The target was the HI0074 family nucleotidyltransferase substrate-binding subunit from Bacillaceae.

Target sequence: MNDIIRDAAIQRFEFTFEASWKAAKQYLFDIEGLDIGSPKGVIRSSREVGLLSDDETILALKMVDHRNLTVYTYNEELSIEIFQQLTNYLDLIGKWLKQIKERC

Starting minibinder sequence: MEEELKELNKLFFKLMNIIQSHGKKRKKKKKKNKKKKKKMFKLLIDFLLELLEIDRAIDKAEEEGDEEGVEEDIEKFREKAEKFLKKLQ

Predicted structure:
Amino acid sequence: MNDIIRDAAIQRFEFTFEASWKAAKQYLFDIEGLDIGSPKGVIRSSREVGLLSDDETILALKMVDHRNLTVYTYNEELSIEIFQQLTNYLDLIGKWLKQIKERC
Amino acid sequence: MEEELKELNKLFFKLMNIIQSHGKKRKKKKKKNKKKKKKMFKLLIDFLLELLEIDRAIDKAEEEGDEEGVEEDIEKFREKAEKFLKKLQ
Repeated sequence: MNDIIRDAAIQRFEFTFEASWKAAKQYLFDIEGLDIGSPKGVIRSSREVGLLSDDETILALKMVDHRNLTVYTYNEELSIEIFQQLTNYLDLIGKWLKQIKERC
Repeated sequence: MEEELKELNKLFFKLMNIIQSHGKKRKKKKKKNKKKKKKMFKLLIDFLLELLEIDRAIDKAEEEGDEEGVEEDIEKFREKAEKFLKKLQ
């Protein structure tokens, strides 16, 4: 029951992460003239152009590491660790997307 | 509950793929419809932000063990998804 709920939430985070960093990639290409091919590259460029603060960038890079670890969430300890951060990651993504929207 | 979460996640996946794919289509036709593509990108960002808010509400209700709140938020998600899909037609 809690395992099912946790797995479903992590899966939605995976989908949200993919849509969000690709939206940021598109913004960087269309508005800033930057063609970046990786999630961490997009996050670092987002810091450089002011979409993210320094602290937000640190959290965003940690988010990428956790996103890459979601293939291992058959491991309950890891699943719980990631799930505990999801609220912080979704909050971060929301702030990131709001900055992108304001500059479009 | 398990079945409702499966259906929610299928819809979530479909919507996120739609959001991502509109960026690719814009590149193919960028000279002809640049103004329309910019407006569509903003619409997709707004929708993504709305989905995030509902997803956060679902996660919070799940943490609190509020099954009725989870079901209500899933229905809100479904309603917003339906409106958005009609806009794309």

Every structure and binding outcome here was computed, and none was measured.

## Variant 1: Asn9→Leu and Ile45→Tyr

Binder Asn9, on the first helix, hydrogen-bonded to the target's Gln11, Arg12 and Ala8 backbone, while Ile45, on the second, touched target Leu97. With Asn9→Leu and Ile45→Tyr, predicted affinity fell sharply, and the starting sequence remained the working design.

The binder shifted, leaving Leu9 against target Phe15 and Tyr45 against target Ala23, Ile100, Lys101 and Cys104. Leucine's side chain cannot form hydrogen bonds, which may explain the loss, although tyrosine's bulk could also have contributed.

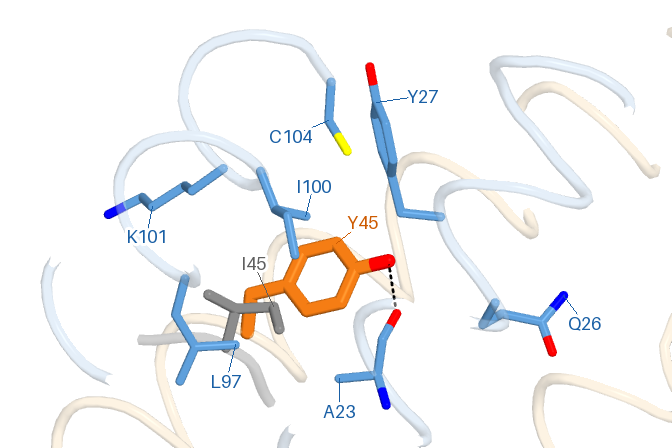
Binder Ile45→Tyr, with the old side chain gray, the new one orange, and target residues including Ala23, Leu97 and Ile100 blue. Each close-up shows one of several predicted models, with close polar atoms joined by dashes; the text follows the consensus of the predictions, so the two can differ.

## Variant 2: Phe12→Asn and Gln20→Met

Binder Phe12 lay against target Arg12 and Phe15, and Gln20 touched target Ala19 and hydrogen-bonded to Lys22. Compared with the working design, Phe12→Asn with Gln20→Met produced looser predicted binding.

Asn12 kept only the Phe15 contact, Met20 met Lys22 without a hydrogen bond, and binder Asn9 let go of Arg12. Less aromatic surface and fewer polar links were both plausible costs.

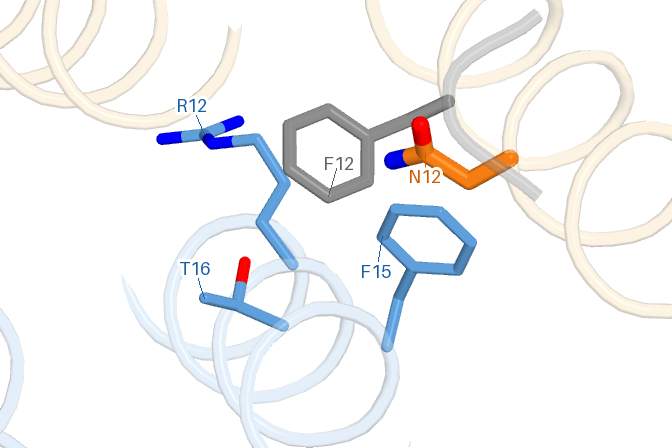
Binder Phe12→Asn beside target Arg12, Phe15 and Thr16.

## Variant 3: Phe41→Met and Leu52→Glu

Binder Phe41 sat among target Ala23, Gln26, Tyr27, Ile100 and Cys104, and Leu52 among target Thr16, Leu90 and Ile93. Judged against the working design, this variant's predicted hold was far looser.

Met41 no longer reached Ala23 or Ile100, and Glu52 left Thr16 and Ile93. A flexible chain probably replaced the ring poorly, while a carboxylate is costly to bury in largely nonpolar surroundings.

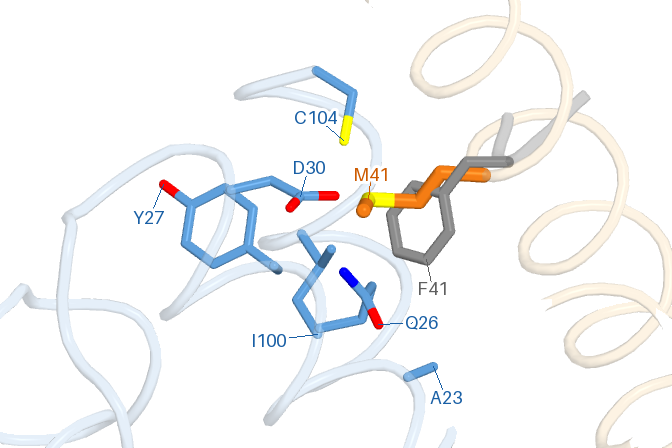
Binder Phe41→Met among target Ala23, Gln26, Tyr27, Ile100 and Cys104.

## Variant 4: Met16→Asp and Arg56→Lys

Binder Met16 touched target Phe15, while Arg56 rested on target Leu90 and formed a salt bridge with Asp91. Met16→Asp with Arg56→Lys was a loss for predicted binding.

Lys56 kept the bridge but left Leu90, and binder Asn9 lost hydrogen bonds. Asp16 stayed against Phe15, whose nonpolar ring was probably a poor neighbour for its charge.

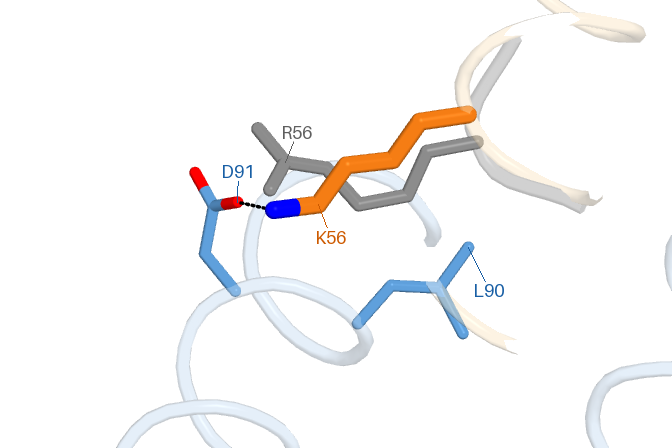
Binder Arg56→Lys beside target Leu90 and Asp91.

## Variant 5: Leu8→Pro and Lys38→His

Binder Leu8 leaned on target Arg12, and Lys38 only grazed target Cys104. Engineered into the working design, Leu8→Pro and Lys38→His greatly loosened predicted binding.

His38 settled against Cys104, but Pro8 had no lasting contact, and the first helix lost contacts with target Ile4 and Ile5. Proline lacks the backbone amide hydrogen that helices rely on, so it may have distorted this end of the binder.

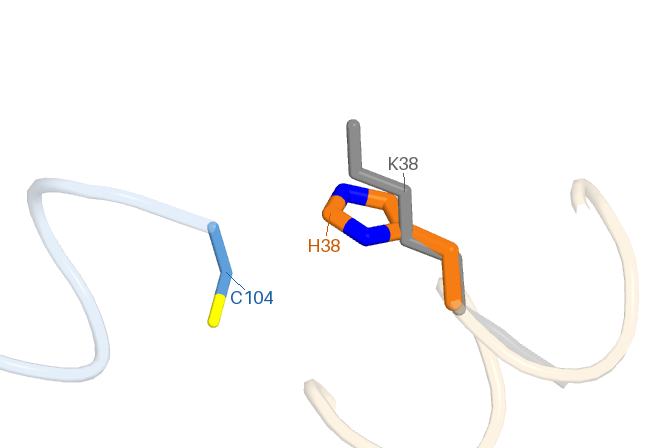
Binder Lys38→His next to target Cys104.

## Variant 6: Lys27→Arg and Asp55→Gly

Lys27, in the binder's loop, brushed target Gln26, and binder Asp55 formed a salt bridge with target Arg12. With both mutated, predicted affinity held roughly steady, and neither mutation was kept.

Arg27 still only brushed Gln26, and Gly55 made no stable contact. The bridge may have been dispensable because binder Asp59 and Glu62 also paired with Arg12.

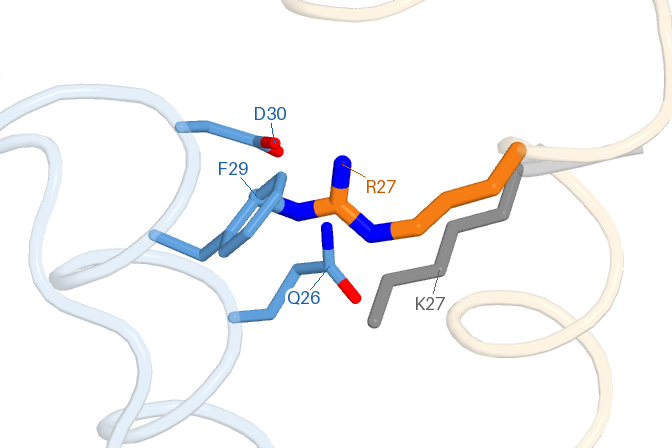
Binder Lys27→Arg near target Gln26, Phe29 and Asp30.

## Variant 7: Glu2→Leu and Asp55→Trp

Binder Glu2 touched target Ile4, and Asp55 paired with target Arg12. Relative to the working design, Glu2→Leu with Asp55→Trp gave looser modelled binding.

Leu2 found no steady partner. Trp55 lay against target Arg12, Phe15 and Thr16, while binder Leu5, Leu8 and Asn9 lost contacts. Since glycine had been tolerated at position 55, crowding by tryptophan seemed likelier than the missing charge, though Leu2 could have shared the blame.

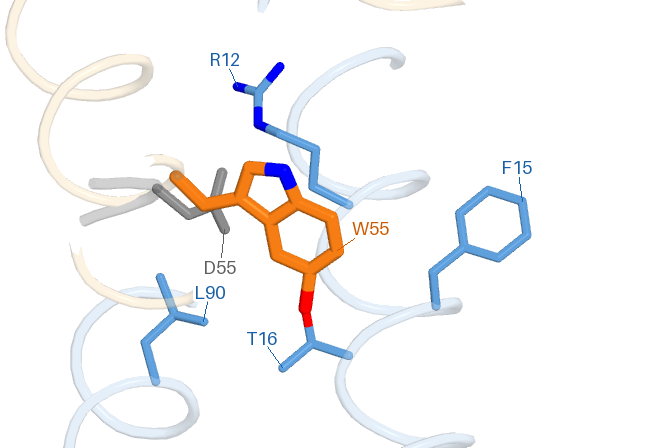
Binder Asp55→Trp with target Arg12, Phe15, Thr16 and Leu90.

## Variant 8: Asp55→Trp and Ile58→Trp

Binder Asp55 was bridged to target Arg12, which Ile58, a helical turn away, scarcely reached. With tryptophan at both positions, the predicted hold was much looser than the working design's.

Both rings contacted Arg12, and Trp55 hydrogen-bonded to target Thr16, yet binder Glu2, Leu5 and Leu8 lost contacts. The bulky rings apparently gained their places at the first helix's expense.

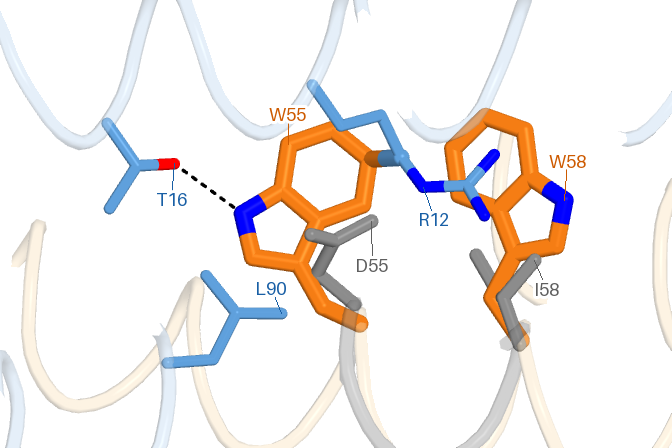
Binder Asp55→Trp and Ile58→Trp with target Arg12, Thr16 and Leu90.

## Variant 9: Asn9→Met and Leu49→Phe

Binder Asn9 hydrogen-bonded to target Ala8, Gln11 and Arg12, and Leu49 covered target Gly94, Leu97 and Lys98. Together, Asn9→Met and Leu49→Phe were a loss for computed binding.

Phe49 kept leucine's partners, but Met9 touched only target Phe15, and the binder changed position. The resemblance to variant 1 suggested that asparagine's hydrogen bonds helped locate the first helix.

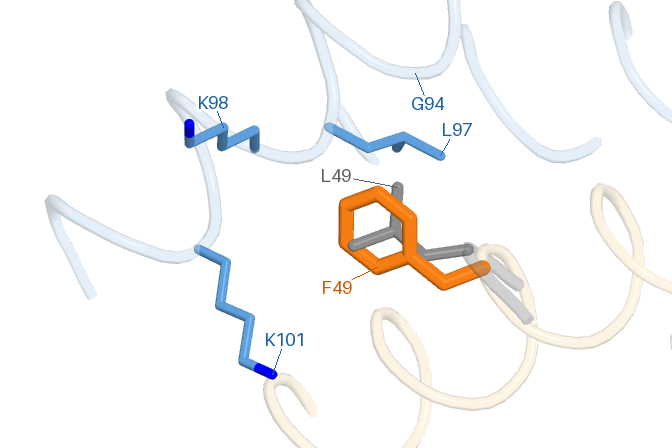
Binder Leu49→Phe beside target Gly94, Leu97, Lys98 and Lys101.

## Variant 10: Asn9→Ser and Phe13→Leu

Binder Asn9 linked target Ala8, Gln11 and Arg12, and Phe13 touched target Phe15. Introduced into the working design, Asn9→Ser and Phe13→Leu loosened predicted binding.

Ser9 bonded only to Gln11, Leu13 left Phe15, and the binder moved again. Polarity alone seemed insufficient at position 9, with serine probably too short to span asparagine's partners.

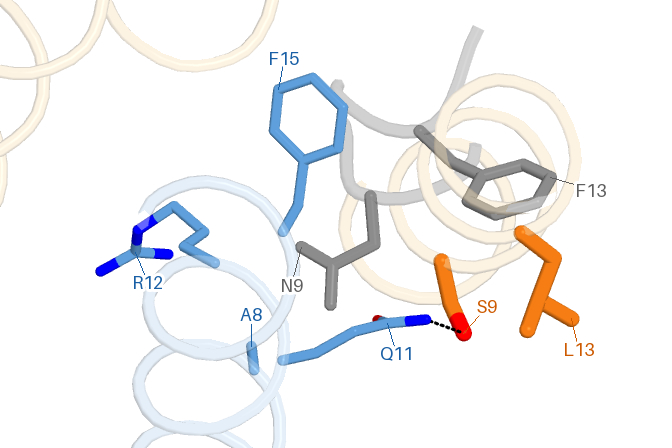
Binder Asn9→Ser and Phe13→Leu with target Ala8, Gln11, Arg12 and Phe15.

## Variant 11: Asn9→Asp and Phe41→Trp

Binder Asn9 bonded to target Ala8, Gln11 and Arg12, while Phe41 reached from target Ala23 and Tyr27 across to Ile100 and Cys104. Through Asn9→Asp and Phe41→Trp, predicted affinity fell steeply.

In a shifted pose, Asp9 formed a salt bridge with Arg12 but left Ala8 and Gln11, perhaps because a carboxylate cannot donate hydrogen bonds as an amide does. Trp41 hydrogen-bonded to target Asp30 but lost Ile100, suggesting a poorer fit.

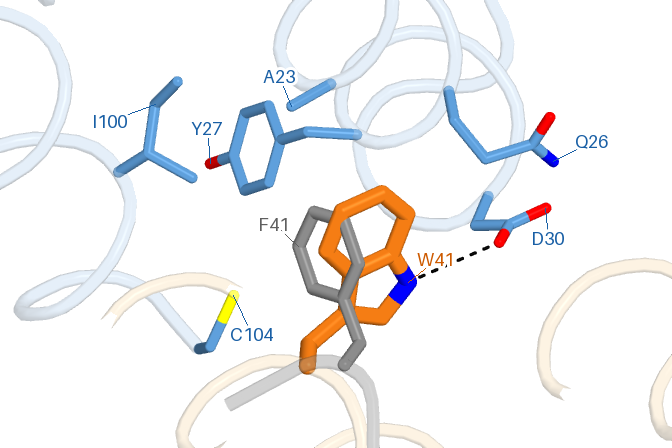
Binder Phe41→Trp among target Ala23, Tyr27, Asp30, Ile100 and Cys104.

## Variant 12: Gly23→Val and Lys27→Arg

Gly23, late in the binder's first helix, and Lys27, in its loop, both skimmed target Gln26. Compared with the working design, Gly23→Val with Lys27→Arg produced tighter predicted binding, and both were carried forward.

Both new side chains rested against Gln26, although Arg27 also approached the like charge of target Lys25. Valine plausibly added packing surface and stiffened the backbone. Arg27 had brought no evident gain in variant 6, but neither mutation was tested alone.

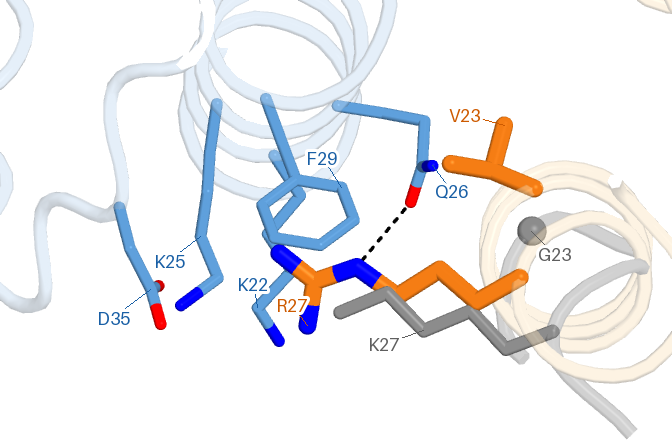
Binder Gly23→Val and Lys27→Arg near target Lys22, Lys25 and Gln26.

## Variant 13: Leu5→Ile and Leu8→Asp

Binder Leu5 contacted target Ile5 and Ala8, and Leu8 lay along target Arg12. Judged against the new working design, this variant's modelled hold was far looser.

The binder's new Ile5 only grazed target Ile4 and Ala8, and Asp8 formed no lasting contact, even with the oppositely charged Arg12. Both replacements favor helices less than leucine does, so helix stability may have suffered along with packing.

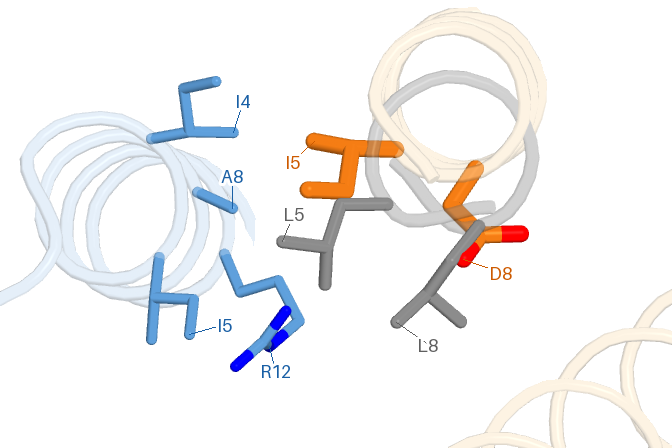
Binder Leu5→Ile and Leu8→Asp with target Ile4, Ile5, Ala8 and Arg12.

## Variant 14: Phe13→Leu and Phe41→Leu

Binder Phe13 met target Phe15, and Phe41 nestled among target Ala23, Gln26, Tyr27, Ile100 and Cys104. Changing both to leucine was a large loss for predicted binding.

Leu13 still touched Phe15, whereas Leu41 missed Ala23 and Ile100, just as methionine had. Incomplete filling of that site was the likelier cause.

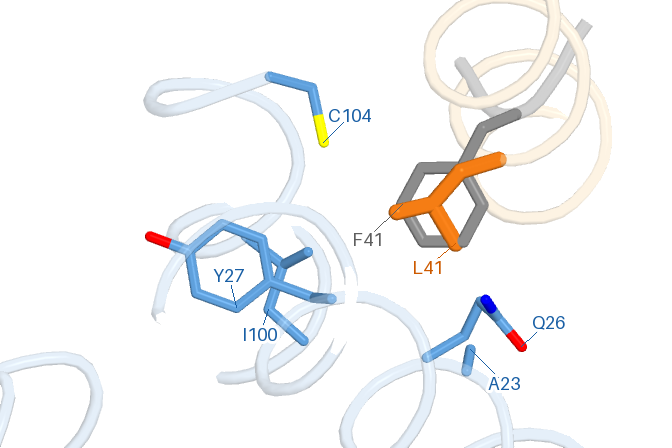
Binder Phe41→Leu among target Ala23, Gln26, Tyr27, Ile100 and Cys104.

## Variant 15: Leu52→Ile and Arg56→Lys

In the working design, binder Leu52 touched target Leu90 and Ile93, and Arg56 touched Leu90 and paired with target Asp91. Built into that design, Leu52→Ile and Arg56→Lys tightened predicted binding, and both were kept.

Ile52 retained leucine's partners and reached target Thr16, a contact also present in the starting design. Lys56 preserved arginine's contacts, and binder Glu63 gained target Met1. Isoleucine's branching may have fitted better, though its effect could not be separated from lysine's.

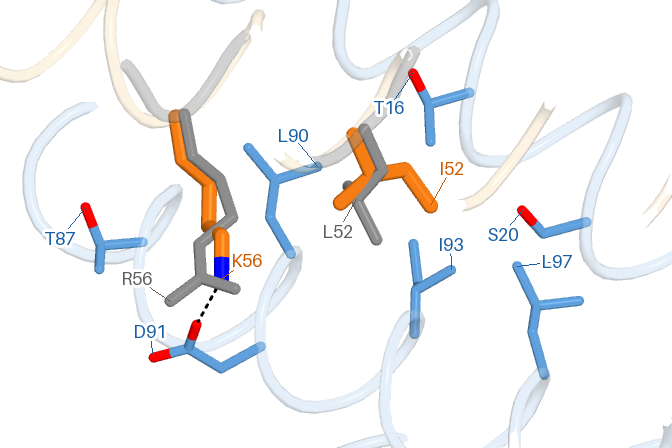
Binder Leu52→Ile and Arg56→Lys with target Thr16, Leu90, Asp91 and Ile93.

## Variant 16: Phe13→Leu and Asp59→Met

Binder Phe13 touched target Phe15, and Asp59 formed a salt bridge with target Arg12. With Phe13→Leu and Asp59→Met, predicted affinity stayed about level, and the working design was unchanged.

Leu13 kept Phe15, while Met59 met target Ala9 and Leu86. That nonpolar contact may have offset the Arg12 bridges lost from binder positions 59 and 62. The apparent tolerance of Leu13 also pointed toward position 41 as the trouble in variant 14.

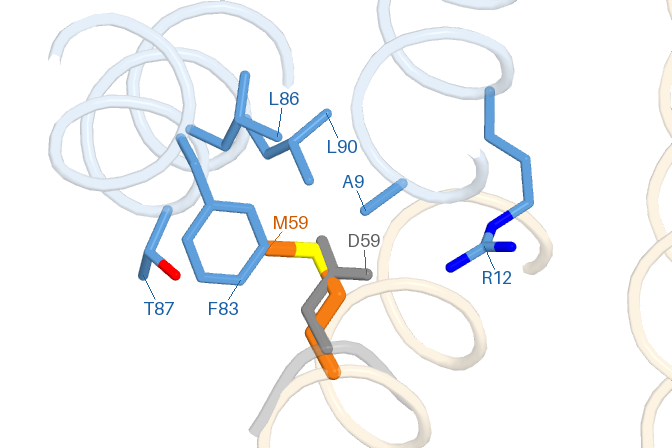
Binder Asp59→Met near target Ala9, Arg12, Phe83 and Leu86.

## Variant 17: Met16→Asn and Ile45→Leu

Binder Met16 lay across target Phe15, Thr16 and Ala19, and Ile45 against target Leu97 and Lys101. Set beside the working design, Met16→Asn with Ile45→Leu produced looser predicted binding.

Asn16 lost Thr16, and Leu45 exchanged Leu97 for target Ile100. As in variant 4, a short polar residue at position 16 probably suited this surface poorly, though altered packing at 45 may also have mattered.

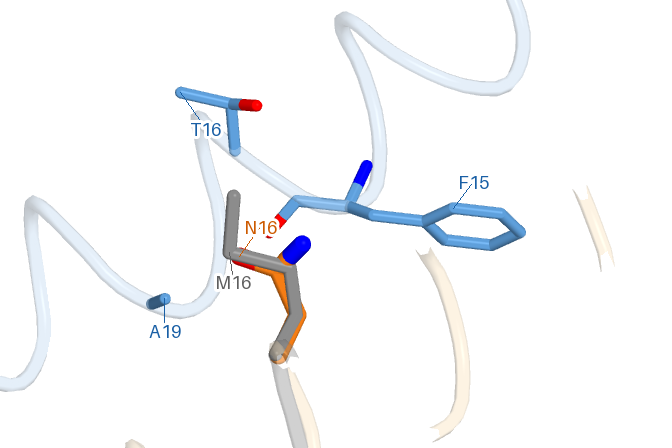
Binder Met16→Asn beside target Phe15, Thr16 and Ala19.

## The final design

The best design was variant 15, carrying Gly23→Val, Lys27→Arg, Leu52→Ile and Arg56→Lys. Its predicted binding was far better than the starting design's, and its interface was modelled with confidence.

Final sequence: MEEELKELNKLFFKLMNIIQSHVKKRRKKKKKNKKKKKKMFKLLIDFLLELIEIDKAIDKAEEEGDEEGVEEDIEKFREKAEKFLKKLQ

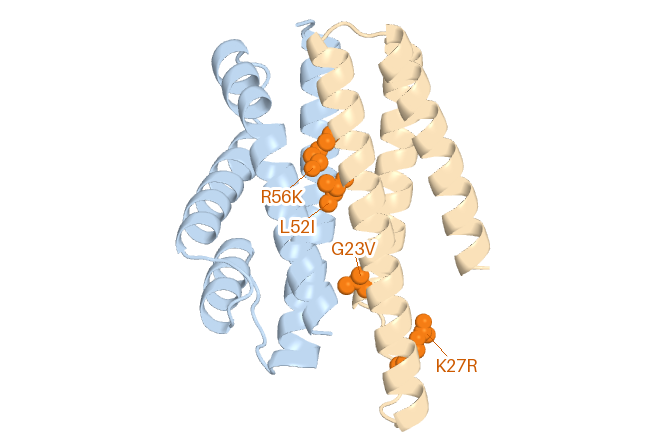
The final complex, with the target pale blue, the binder pale orange, and side chains that differ from the start as orange spheres.

## What the predictions favored

Because mutations came in pairs, preferences at single positions remained inferences. On the binder's first helix, the predictions favored asparagine at 9, bonded to target Ala8, Gln11 and Arg12; every variant replacing it shifted the binder. They also favored leucines at 5 and 8, phenylalanine at 12 and methionine at 16 against target Phe15, and glutamine at 20 for target Lys22. Binder Val23 and Arg27 together suited target Gln26.

On the second helix, they favored phenylalanine at 41, the only residue tried there that reached both target Ala23 and Ile100. Aliphatic side chains at 45 and 49 covered target Leu97, and binder Ile52 with Lys56 suited the patch around target Leu90 and Asp91. Acidic residues faced target Arg12, although some of their salt bridges appeared expendable.

The changes to avoid, by these predictions, were proline in the first helix, charged or short polar residues at binder positions 8, 12, 16 and 52, and tryptophans crowding target Arg12.